User: A phenylalanine sits in a loop near the end of my target, a bacterial nucleoside deaminase. What does the surface around it want from a minibinder?

Target: MHENDLKFIRIAIDIARRARDKGNHPFGSLLVDEAGNVLLEAENTVTTDRDCTGHAETNLMRLASQKYDRDVLAQCTLYTSTEPCPMCSGAIFWGNVRRVVFGLSQERLYAMIGEADEDVFLLPCRTVFRDVRKPIEVVGPVLEDEAGMVHDGFWV

Starting binder: QLSPAALRLIREWANYRPYGYSGKGGKEALTNAAVVRFVEENGVSPDSPEARAFRRAFERARQ

A model of the two together, with the target as the first chain:
Amino acid sequence: MHENDLKFIRIAIDIARRARDKGNHPFGSLLVDEAGNVLLEAENTVTTDRDCTGHAETNLMRLASQKYDRDVLAQCTLYTSTEPCPMCSGAIFWGNVRRVVFGLSQERLYAMIGEADEDVFLLPCRTVFRDVRKPIEVVGPVLEDEAGMVHDGFWV
Amino acid sequence: QLSPAALRLIREWANYRPYGYSGKGGKEALTNAAVVRFVEENGVSPDSPEARAFRRAFERARQ
Repeated sequence: MHENDLKFIRIAIDIARRARDKGNHPFGSLLVDEAGNVLLEAENTVTTDRDCTGHAETNLMRLASQKYDRDVLAQCTLYTSTEPCPMCSGAIFWGNVRRVVFGLSQERLYAMIGEADEDVFLLPCRTVFRDVRKPIEVVGPVLEDEAGMVHDGFWV
Repeated sequence: QLSPAALRLIREWANYRPYGYSGKGGKEALTNAAVVRFVEENGVSPDSPEARAFRRAFERARQ
């Protein structure tokens, strides 16, 4: 775990709060280069854009891949407030990002949502990346209690 | 005295049901999102009288 990982996870949590305040799902992500510069931030936009794919990490990777070459993205870290779902894990893979840091685990998220909901897409991102032919480092949970607080009262 | 654009937004969004919403915060989320769309389309502040009037009209339309 890098020294600045806590700082950037707190930024992802702040982005998640902004998404929630706009009526979107409480998720936020950012892309950081090797020097520690924040290159991009993205919010969940599923509600405001009426877009079922409008997850923070997918929005981030869409924008990042439009702006930066794959070799640049390979040197970046993606920070996200909650563990990427399988869709977002795929976006991260195709975007060629090699380091992912997340706050709240999928397991803790779905415990908050409740297991009766049919829309439970629980597949850990480490499982998605397990057998791929390029290394993707996953760090998390990081600041899991703080990352979880942005969800209070949202799902139930 | 809502604009035609505001009335269209109410018609399109009042019955929209985003998936994954069940909590109190989630139920308020659609109203907040509609207000965000309204303020963006009309170039007003989210704290403006226009935004507050839109919010009230939207809430009435949702029943």

Expert: Every structure and outcome here is computed, with effects judged by scoring a predicted interface, and none is confirmed by experiment. Initially, the binder's first helix meets target Thr47, Thr48 and Arg50, the following loop reaches target Phe154, and the second helix lies along target Lys22 and Gly23. Each candidate makes swaps in the working design, the best binder so far.

User: What happens with Tyr16 to His, Leu30 to Glu and Ala33 to Asn?

Expert: Tyr16 rests on target Arg50, Leu30 grazes target Thr47, and Ala33 lies against target Thr47 and Thr48, sharing a backbone hydrogen bond with Lys22. The predicted effect is strongly negative. The binder cannot be placed reliably; crowding at position 33 is one possible cause.

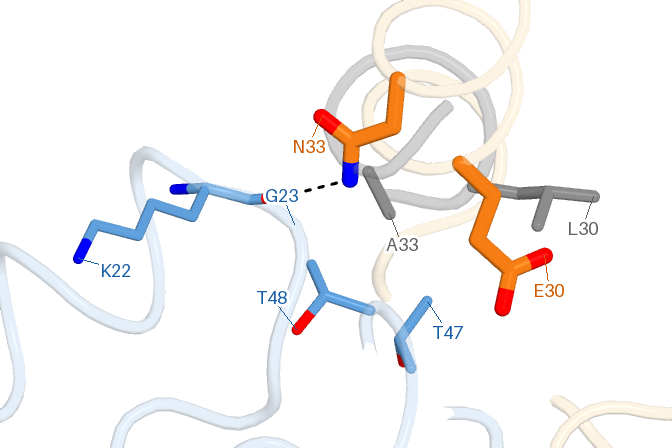
Ala33 to Asn and Leu30 to Glu near target Lys22 and Thr47, with old side chains gray, new ones orange and target residues blue. Only one of the repeated predictions is pictured each time, with dashes for its possible hydrogen bonds; a bond that most other predictions lack is treated as absent in the text.

User: And Pro18 to Asn, Gly20 to Met, Gly26 to Met and Asn32 to Asp?

Expert: Gly26 has a backbone bond with target Phe154, while the others only skim the target. This candidate is inferior by the score. Its placement is uncertain, perhaps because replacing proline and glycines changes the shapes the loop can adopt.

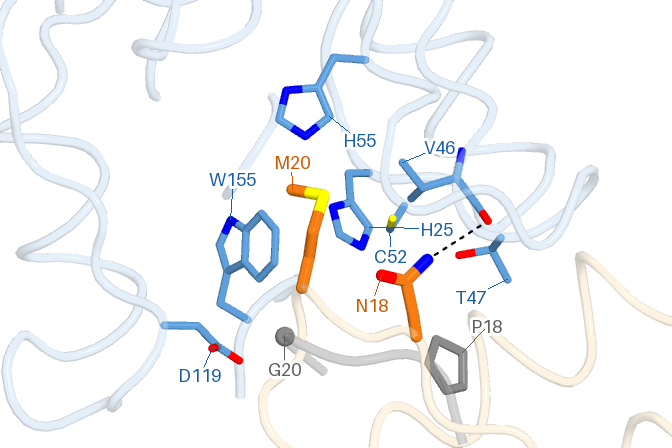
Gly20 to Met and Pro18 to Asn near target Thr47, Asp119 and Trp155.

User: What about Glu12 to Ala, Tyr19 to Asp, Tyr21 to Asn and Lys24 to Arg?

Expert: Glu12 has a backbone bond to target Arg50, Tyr19 meets target Asp119, and Lys24 brushes the target's tail. Tyr21 nestles among target His25, Thr47 and Phe154. The swaps are expected to reduce affinity greatly. No dependable complex emerges; lost aromatic packing and an acid beside target Asp119 are plausible reasons.

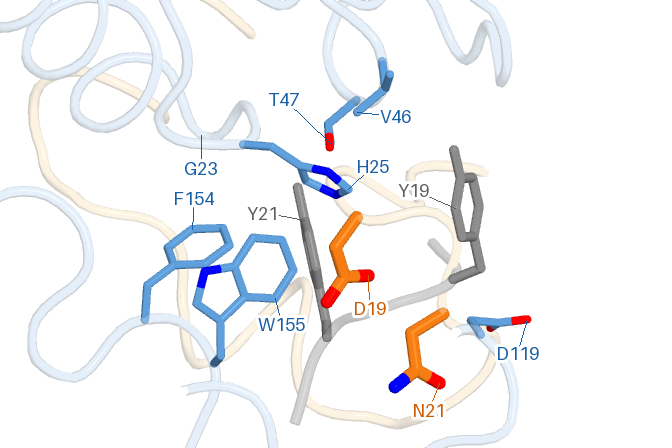
Tyr21 to Asn and Tyr19 to Asp, overlaid on the earlier pose, near target His25, Asp119 and Phe154.

User: Gly20 to Ala, Gly23 to Lys and Arg37 to Trp?

Expert: All three make faint contacts, the glycines around target Trp155 and Arg37 at target Thr48 and Asp49. The predicted effect is negative. With no trustworthy arrangement to inspect, the cause stays open.

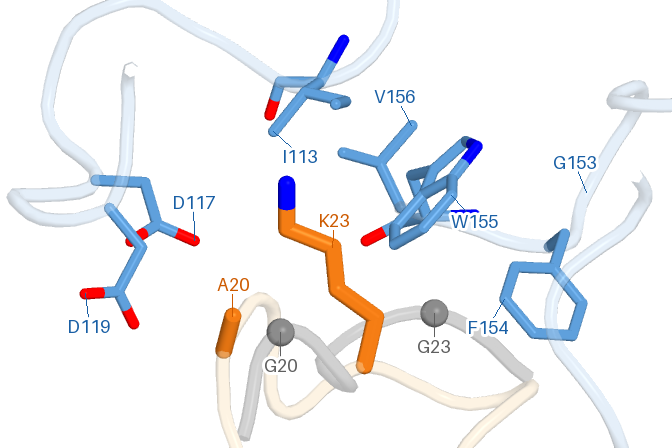
Binder Gly23 to Lys and Gly20 to Ala, overlaid on the earlier pose, near target Asp119 and Trp155.

User: How about Gly23 to Leu, Ala29 to Thr and Ala33 to Leu?

Expert: Binder Gly23 skims the target's tail, Ala29 fits against target Gly23 and Phe154, and Ala33 against target Thr47 and Thr48. By the score, this is far inferior. The pose is unresolved, and larger side chains may hold the second helix off the surface.

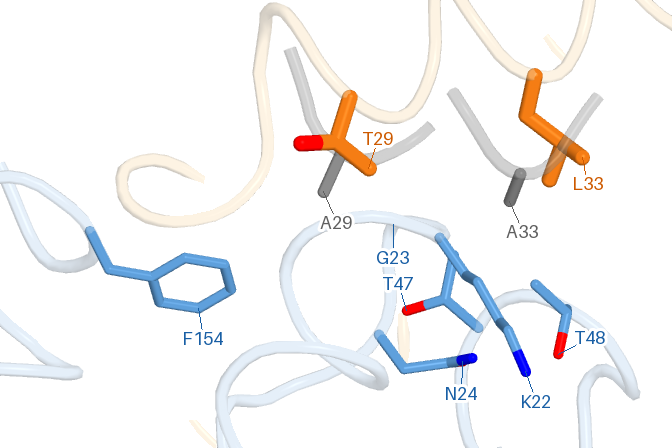
Ala33 to Leu and Ala29 to Thr near target Gly23, Thr47 and Phe154.

User: Lys24 to Gln, Gly25 to Ile and Val44 to Ile?

Expert: Lys24 grazes target Gly153 and Val156, Gly25 shares a backbone bond with target Gly153, and Val44 has no steady contact. This candidate is expected to enhance affinity and becomes the working design. Of the new residues, only Ile25 holds a contact, against target Phe154. Covering that ring with a nonpolar side chain may help, though no swap is isolated.

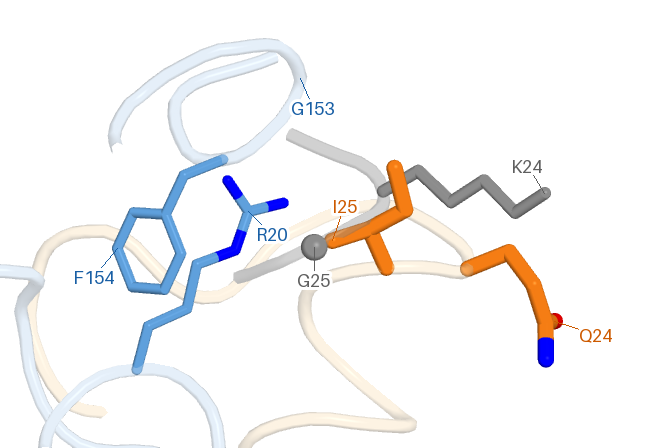
Gly25 to Ile and Lys24 to Gln near target Gly153 and Phe154.

User: What of Leu30 to Trp, Ala33 to Glu and Arg37 to Glu?

Expert: Leu30 brushes target Thr47, Ala33 sits against it, and Arg37 now hydrogen-bonds to target Thr48 and forms a salt bridge with Asp49. A large reduction in affinity is expected. No clear pose results. Reversing the charge could repel target Asp49, and the added bulk may not fit.

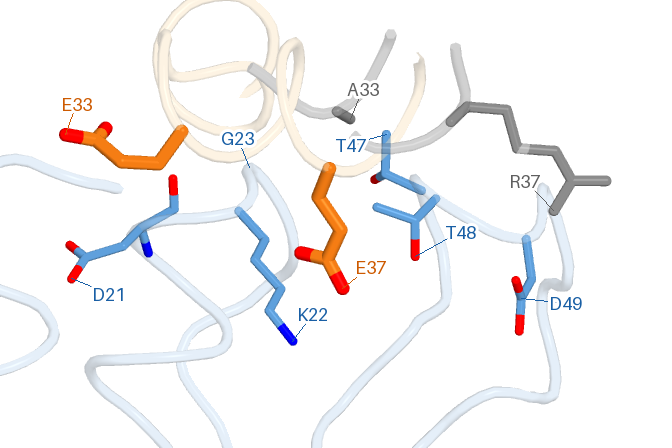
Ala33 to Glu and Arg37 to Glu, overlaid on the earlier pose, near target Thr48 and Asp49.

User: Gly23 to Ser, Gly26 to Asn and Glu40 to Arg?

Expert: None of these has a steady target contact in the working design. The predicted effect is positive, so all three carry forward. Asn26 lies against target Phe154 and hydrogen-bonds to the backbone there and at Gly153. Ser23 and Arg40 touch only lightly, while Pro18 settles onto target Thr47. An amide suits exposed backbone, making Asn26 a plausible contributor.

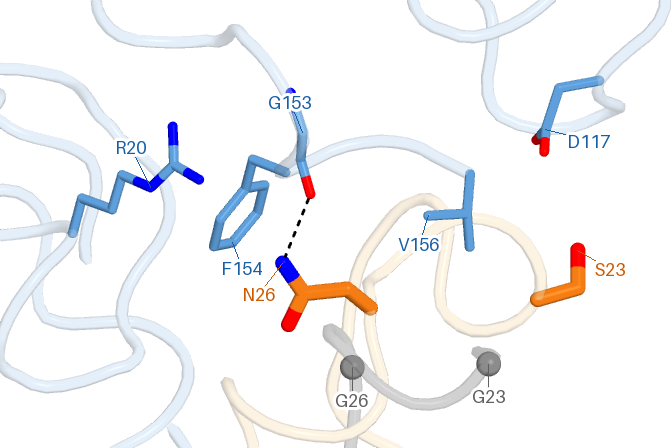
Binder Gly26 to Asn and Gly23 to Ser near target Asp117, Gly153 and Phe154.

User: What does Ala14 to Lys do alone?

Expert: Ala14, in the first helix, has no lasting contact with the target. The candidate is far inferior by the score. It has no reliable placement, which the contacts do not explain.

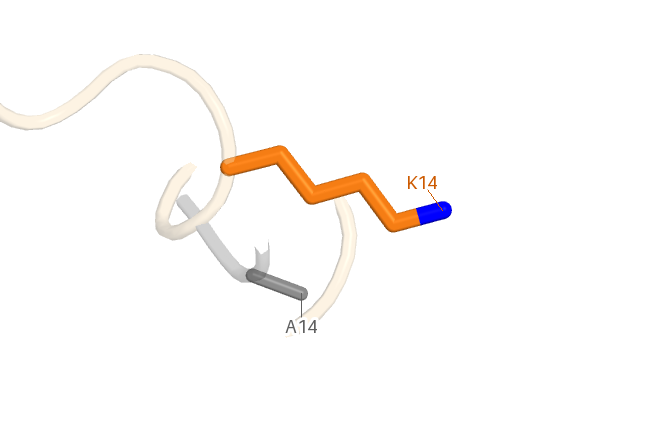
Ala14 to Lys, overlaid on the earlier pose, with no target residue close enough to draw.

User: And Arg62 to Met alone?

Expert: Arg62 is in the third helix, off the interface. The swap is expected to enhance affinity and is kept. Met62 makes no steady contact either. Elsewhere, Tyr21 trades target Tyr110 and Asp119 for Phe27, Gln24 meets target Val156, and Asn26 gains a bond to target Phe154's backbone. How so distant a swap helps is unclear.

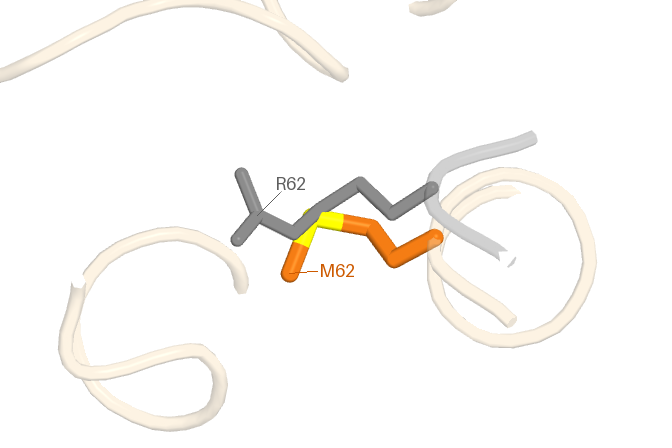
Arg62 to Met, with no target residue close enough to draw.

User: Tyr16 to Leu, Pro18 to Trp, Asn32 to Leu and Val36 to Thr?

Expert: Tyr16 rests on target Arg50, Pro18 on target Thr47, and Val36 on target Lys22 and Thr48; Asn32 bonds to target Asp21's backbone. The predicted effect is negative. Leu16 and Thr36 preserve their packing, Thr36 adds a bond to target Lys22, and Leu32 exchanges its bond for contact with target Gly23. Trp18 loses touch, and Arg37 stops packing against target Thr48. The losses seem to outweigh the gains.

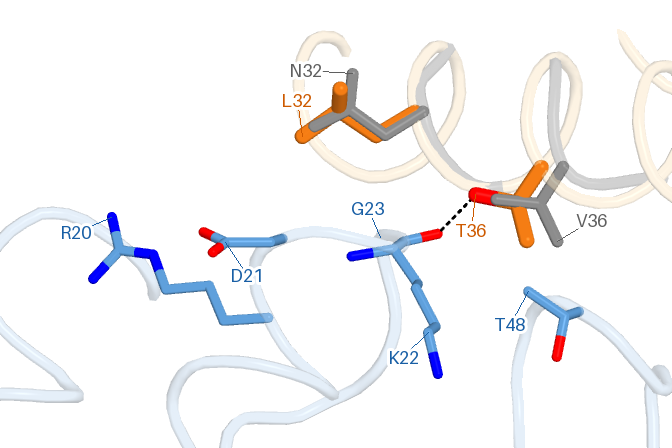
Asn32 to Leu and Val36 to Thr near target Asp21, Lys22 and Thr48.

User: What about just Asn26 to Ser?

Expert: Asn26 currently bonds to target Phe154's backbone and leans on Val156. This swap is expected to reduce affinity sharply. Serine scarcely reaches either, suggesting it is too short to replace the amide. Ile25 gains packing against target Phe154 and Trp155 amid other shifts, apparently without compensating.

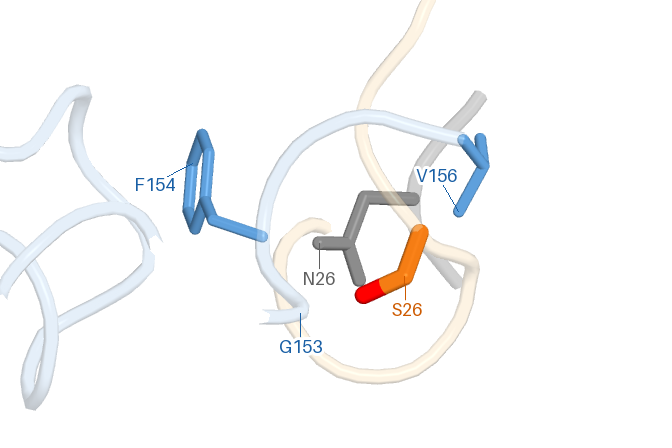
Asn26 to Ser near target Gly153, Phe154 and Val156.

User: Leu7 to Gln, Leu9 to Arg, Ala14 to Lys and Tyr16 to Gln?

Expert: Only Tyr16 has a steady partner, target Arg50. Superior by the score, this becomes the working design. Gln16 keeps that contact, Tyr21 regains target Tyr110 and Asp119, and Trp13 leaves target Thr47, Thr48 and Arg50. The gain may come from that rearrangement. Lys14, strongly unfavorable alone, is tolerated here, so its effect appears to depend on the surrounding sequence.

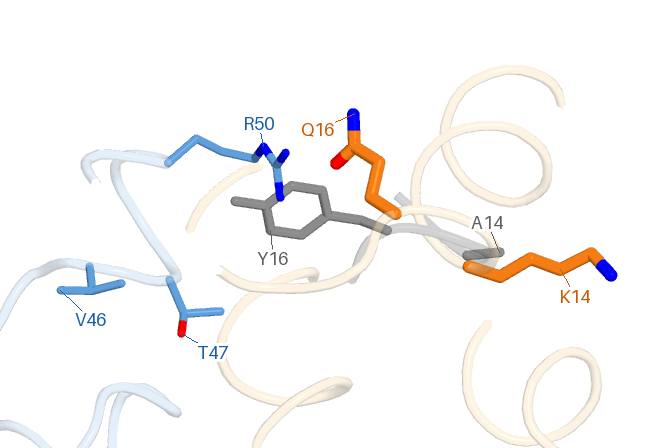
Tyr16 to Gln and Ala14 to Lys, with target Val46, Thr47 and Arg50.

User: How do Gly20 to Ala, Ala29 to Gly and Asn32 to Leu fare?

Expert: Gly20 skims target His25 and Asp119, Ala29 fits against target Gly23 and Phe154, and Asn32 bonds to target Asp21. Their predicted effect is heavily negative. The complex is uncertain, possibly because both a snug methyl group and a hydrogen bond are removed.

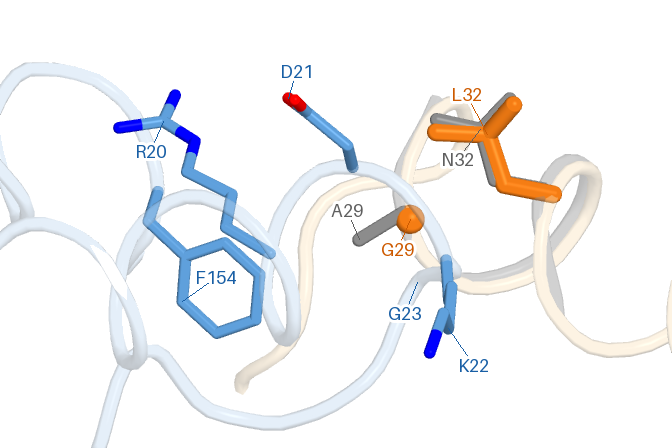
Asn32 to Leu and Ala29 to Gly near target Asp21, Gly23 and Phe154.

User: Tyr21 to Leu, Asn26 to Asp and Val36 to Gln?

Expert: Tyr21 sits among target His25, Tyr110, Ile113, Asp119 and Trp155. Asn26 bonds to the target's tail, and Val36 covers target Lys22 and Thr48. By the score, the candidate is much inferior. No pose is dependable. Leucine lacks tyrosine's ring and hydroxyl, and aspartate lacks asparagine's side-chain hydrogen bond donor; either could matter.

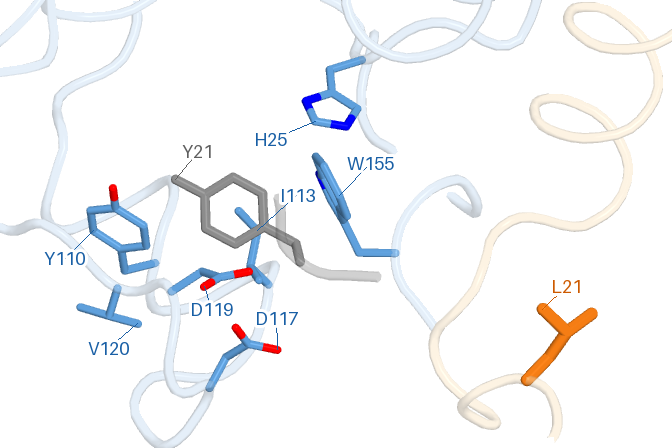
Tyr21 to Leu, overlaid on the earlier pose, near target His25, Tyr110 and Trp155.

User: Pro18 to Gln, Ile25 to Gln and Ala33 to Asn?

Expert: Pro18 grazes target Thr47 and Arg50, Ile25 lies against target Phe154 and Trp155, and Ala33 against target Gly23 and Thr47. These swaps are expected to reduce affinity substantially. The binder's position is unresolved, with weaker nonpolar packing and crowding at position 33 both possible causes.

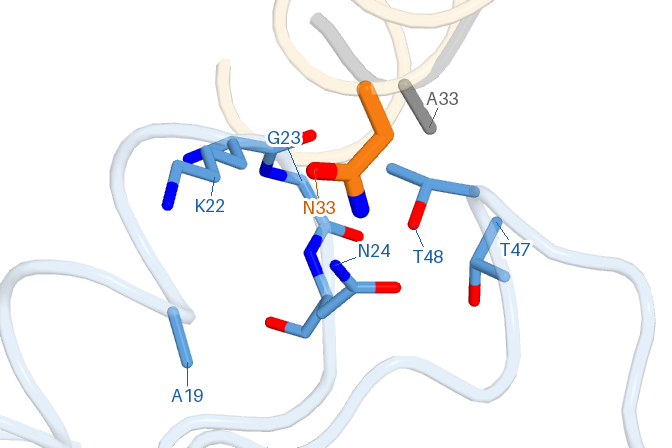
Ala33 to Asn, overlaid on the earlier pose, near target Lys22, Gly23 and Thr47.

User: Gln24 to Tyr, Asn32 to Trp and Ala33 to Gln?

Expert: Gln24 touches target Ile113 and shares a backbone bond with Val156, while Asn32 and Ala33 bond to the target's backbone at Asp21 and Lys22. The predicted effect is strongly negative. No convincing complex forms, again consistent with limited room beneath the second helix.

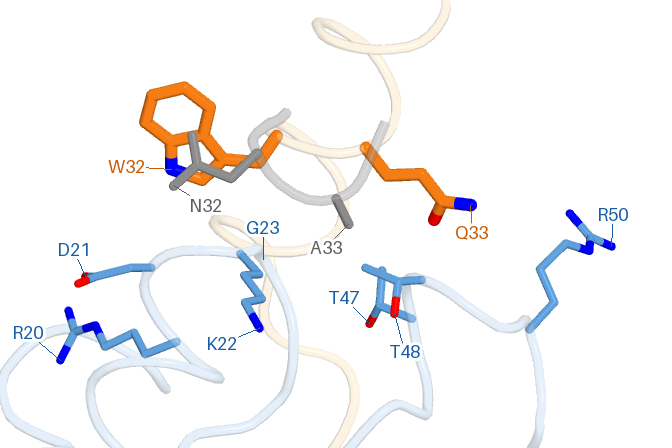
Ala33 to Gln and Asn32 to Trp near target Asp21, Lys22 and Thr47.

User: And Pro18 to Gly, Asn32 to Glu and Val36 to Tyr?

Expert: Pro18 lightly touches target Thr47 and Arg50, Asn32 bonds to target Asp21, and Val36 rests on target Lys22 and Thr48. This candidate is far inferior by the score. Its placement is unreliable; glutamate may be unwelcome beside target Asp21, and tyrosine may overfill valine's space.

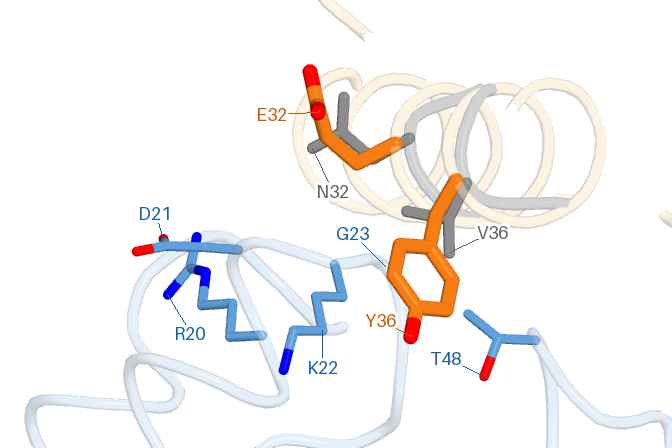
Val36 to Tyr and Asn32 to Glu, overlaid on the earlier pose, near target Asp21, Lys22 and Thr48.

User: Which design is best overall, and what does it teach?

Expert: It is the working design carrying Gln7, Arg9, Lys14, Gln16, Ser23, Gln24, Ile25, Asn26, Arg40, Ile44 and Met62. It is far superior to the start by the score, with a confidently predicted interface.

Its sequence: QLSPAAQRRIREWKNQRPYGYSSQINKEALTNAAVVRFVRENGISPDSPEARAFRRAFERAMQ

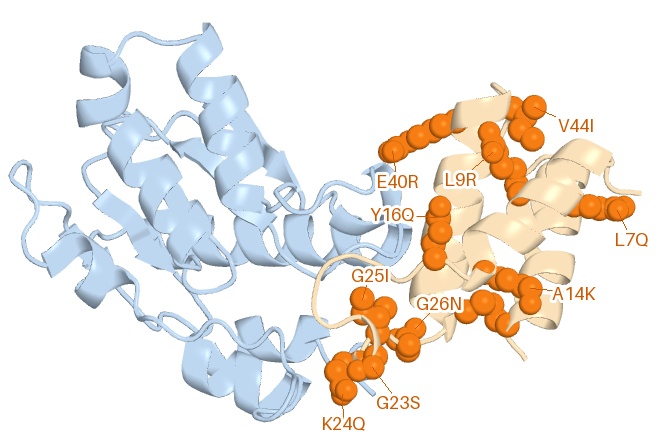
The whole final complex, with the target pale blue, the binder pale orange and side chains that differ from the start as orange spheres.

User: So what does this target want from a binder?

Expert: The predictions favor a loop that grips the target's tail. They place a tyrosine at binder position 21, packed among target His25, Ile113 and Trp155 and bonded to Tyr110; a nonpolar residue at 25 against target Phe154 and Trp155; and asparagine at 26, bonded to the tail's backbone. Of these, only Asn26 is supported by a single swap.

Along the second helix, they favor small alanines at 29 and 33 over target Gly23, an amide at 32 for target Asp21's backbone, and compact valine at 36 against target Lys22 and Thr48. Arg40 pairs with target Asp49, while Arg37 packs nearby despite the like charge of target Arg50.

The predictions argue against shortening Asn26 to serine. From grouped swaps, and so less certainly, they also discourage enlarging binder Gly20 or Ala33, removing the ring at 21, and placing acids opposite target Asp21, Asp49 or Asp119.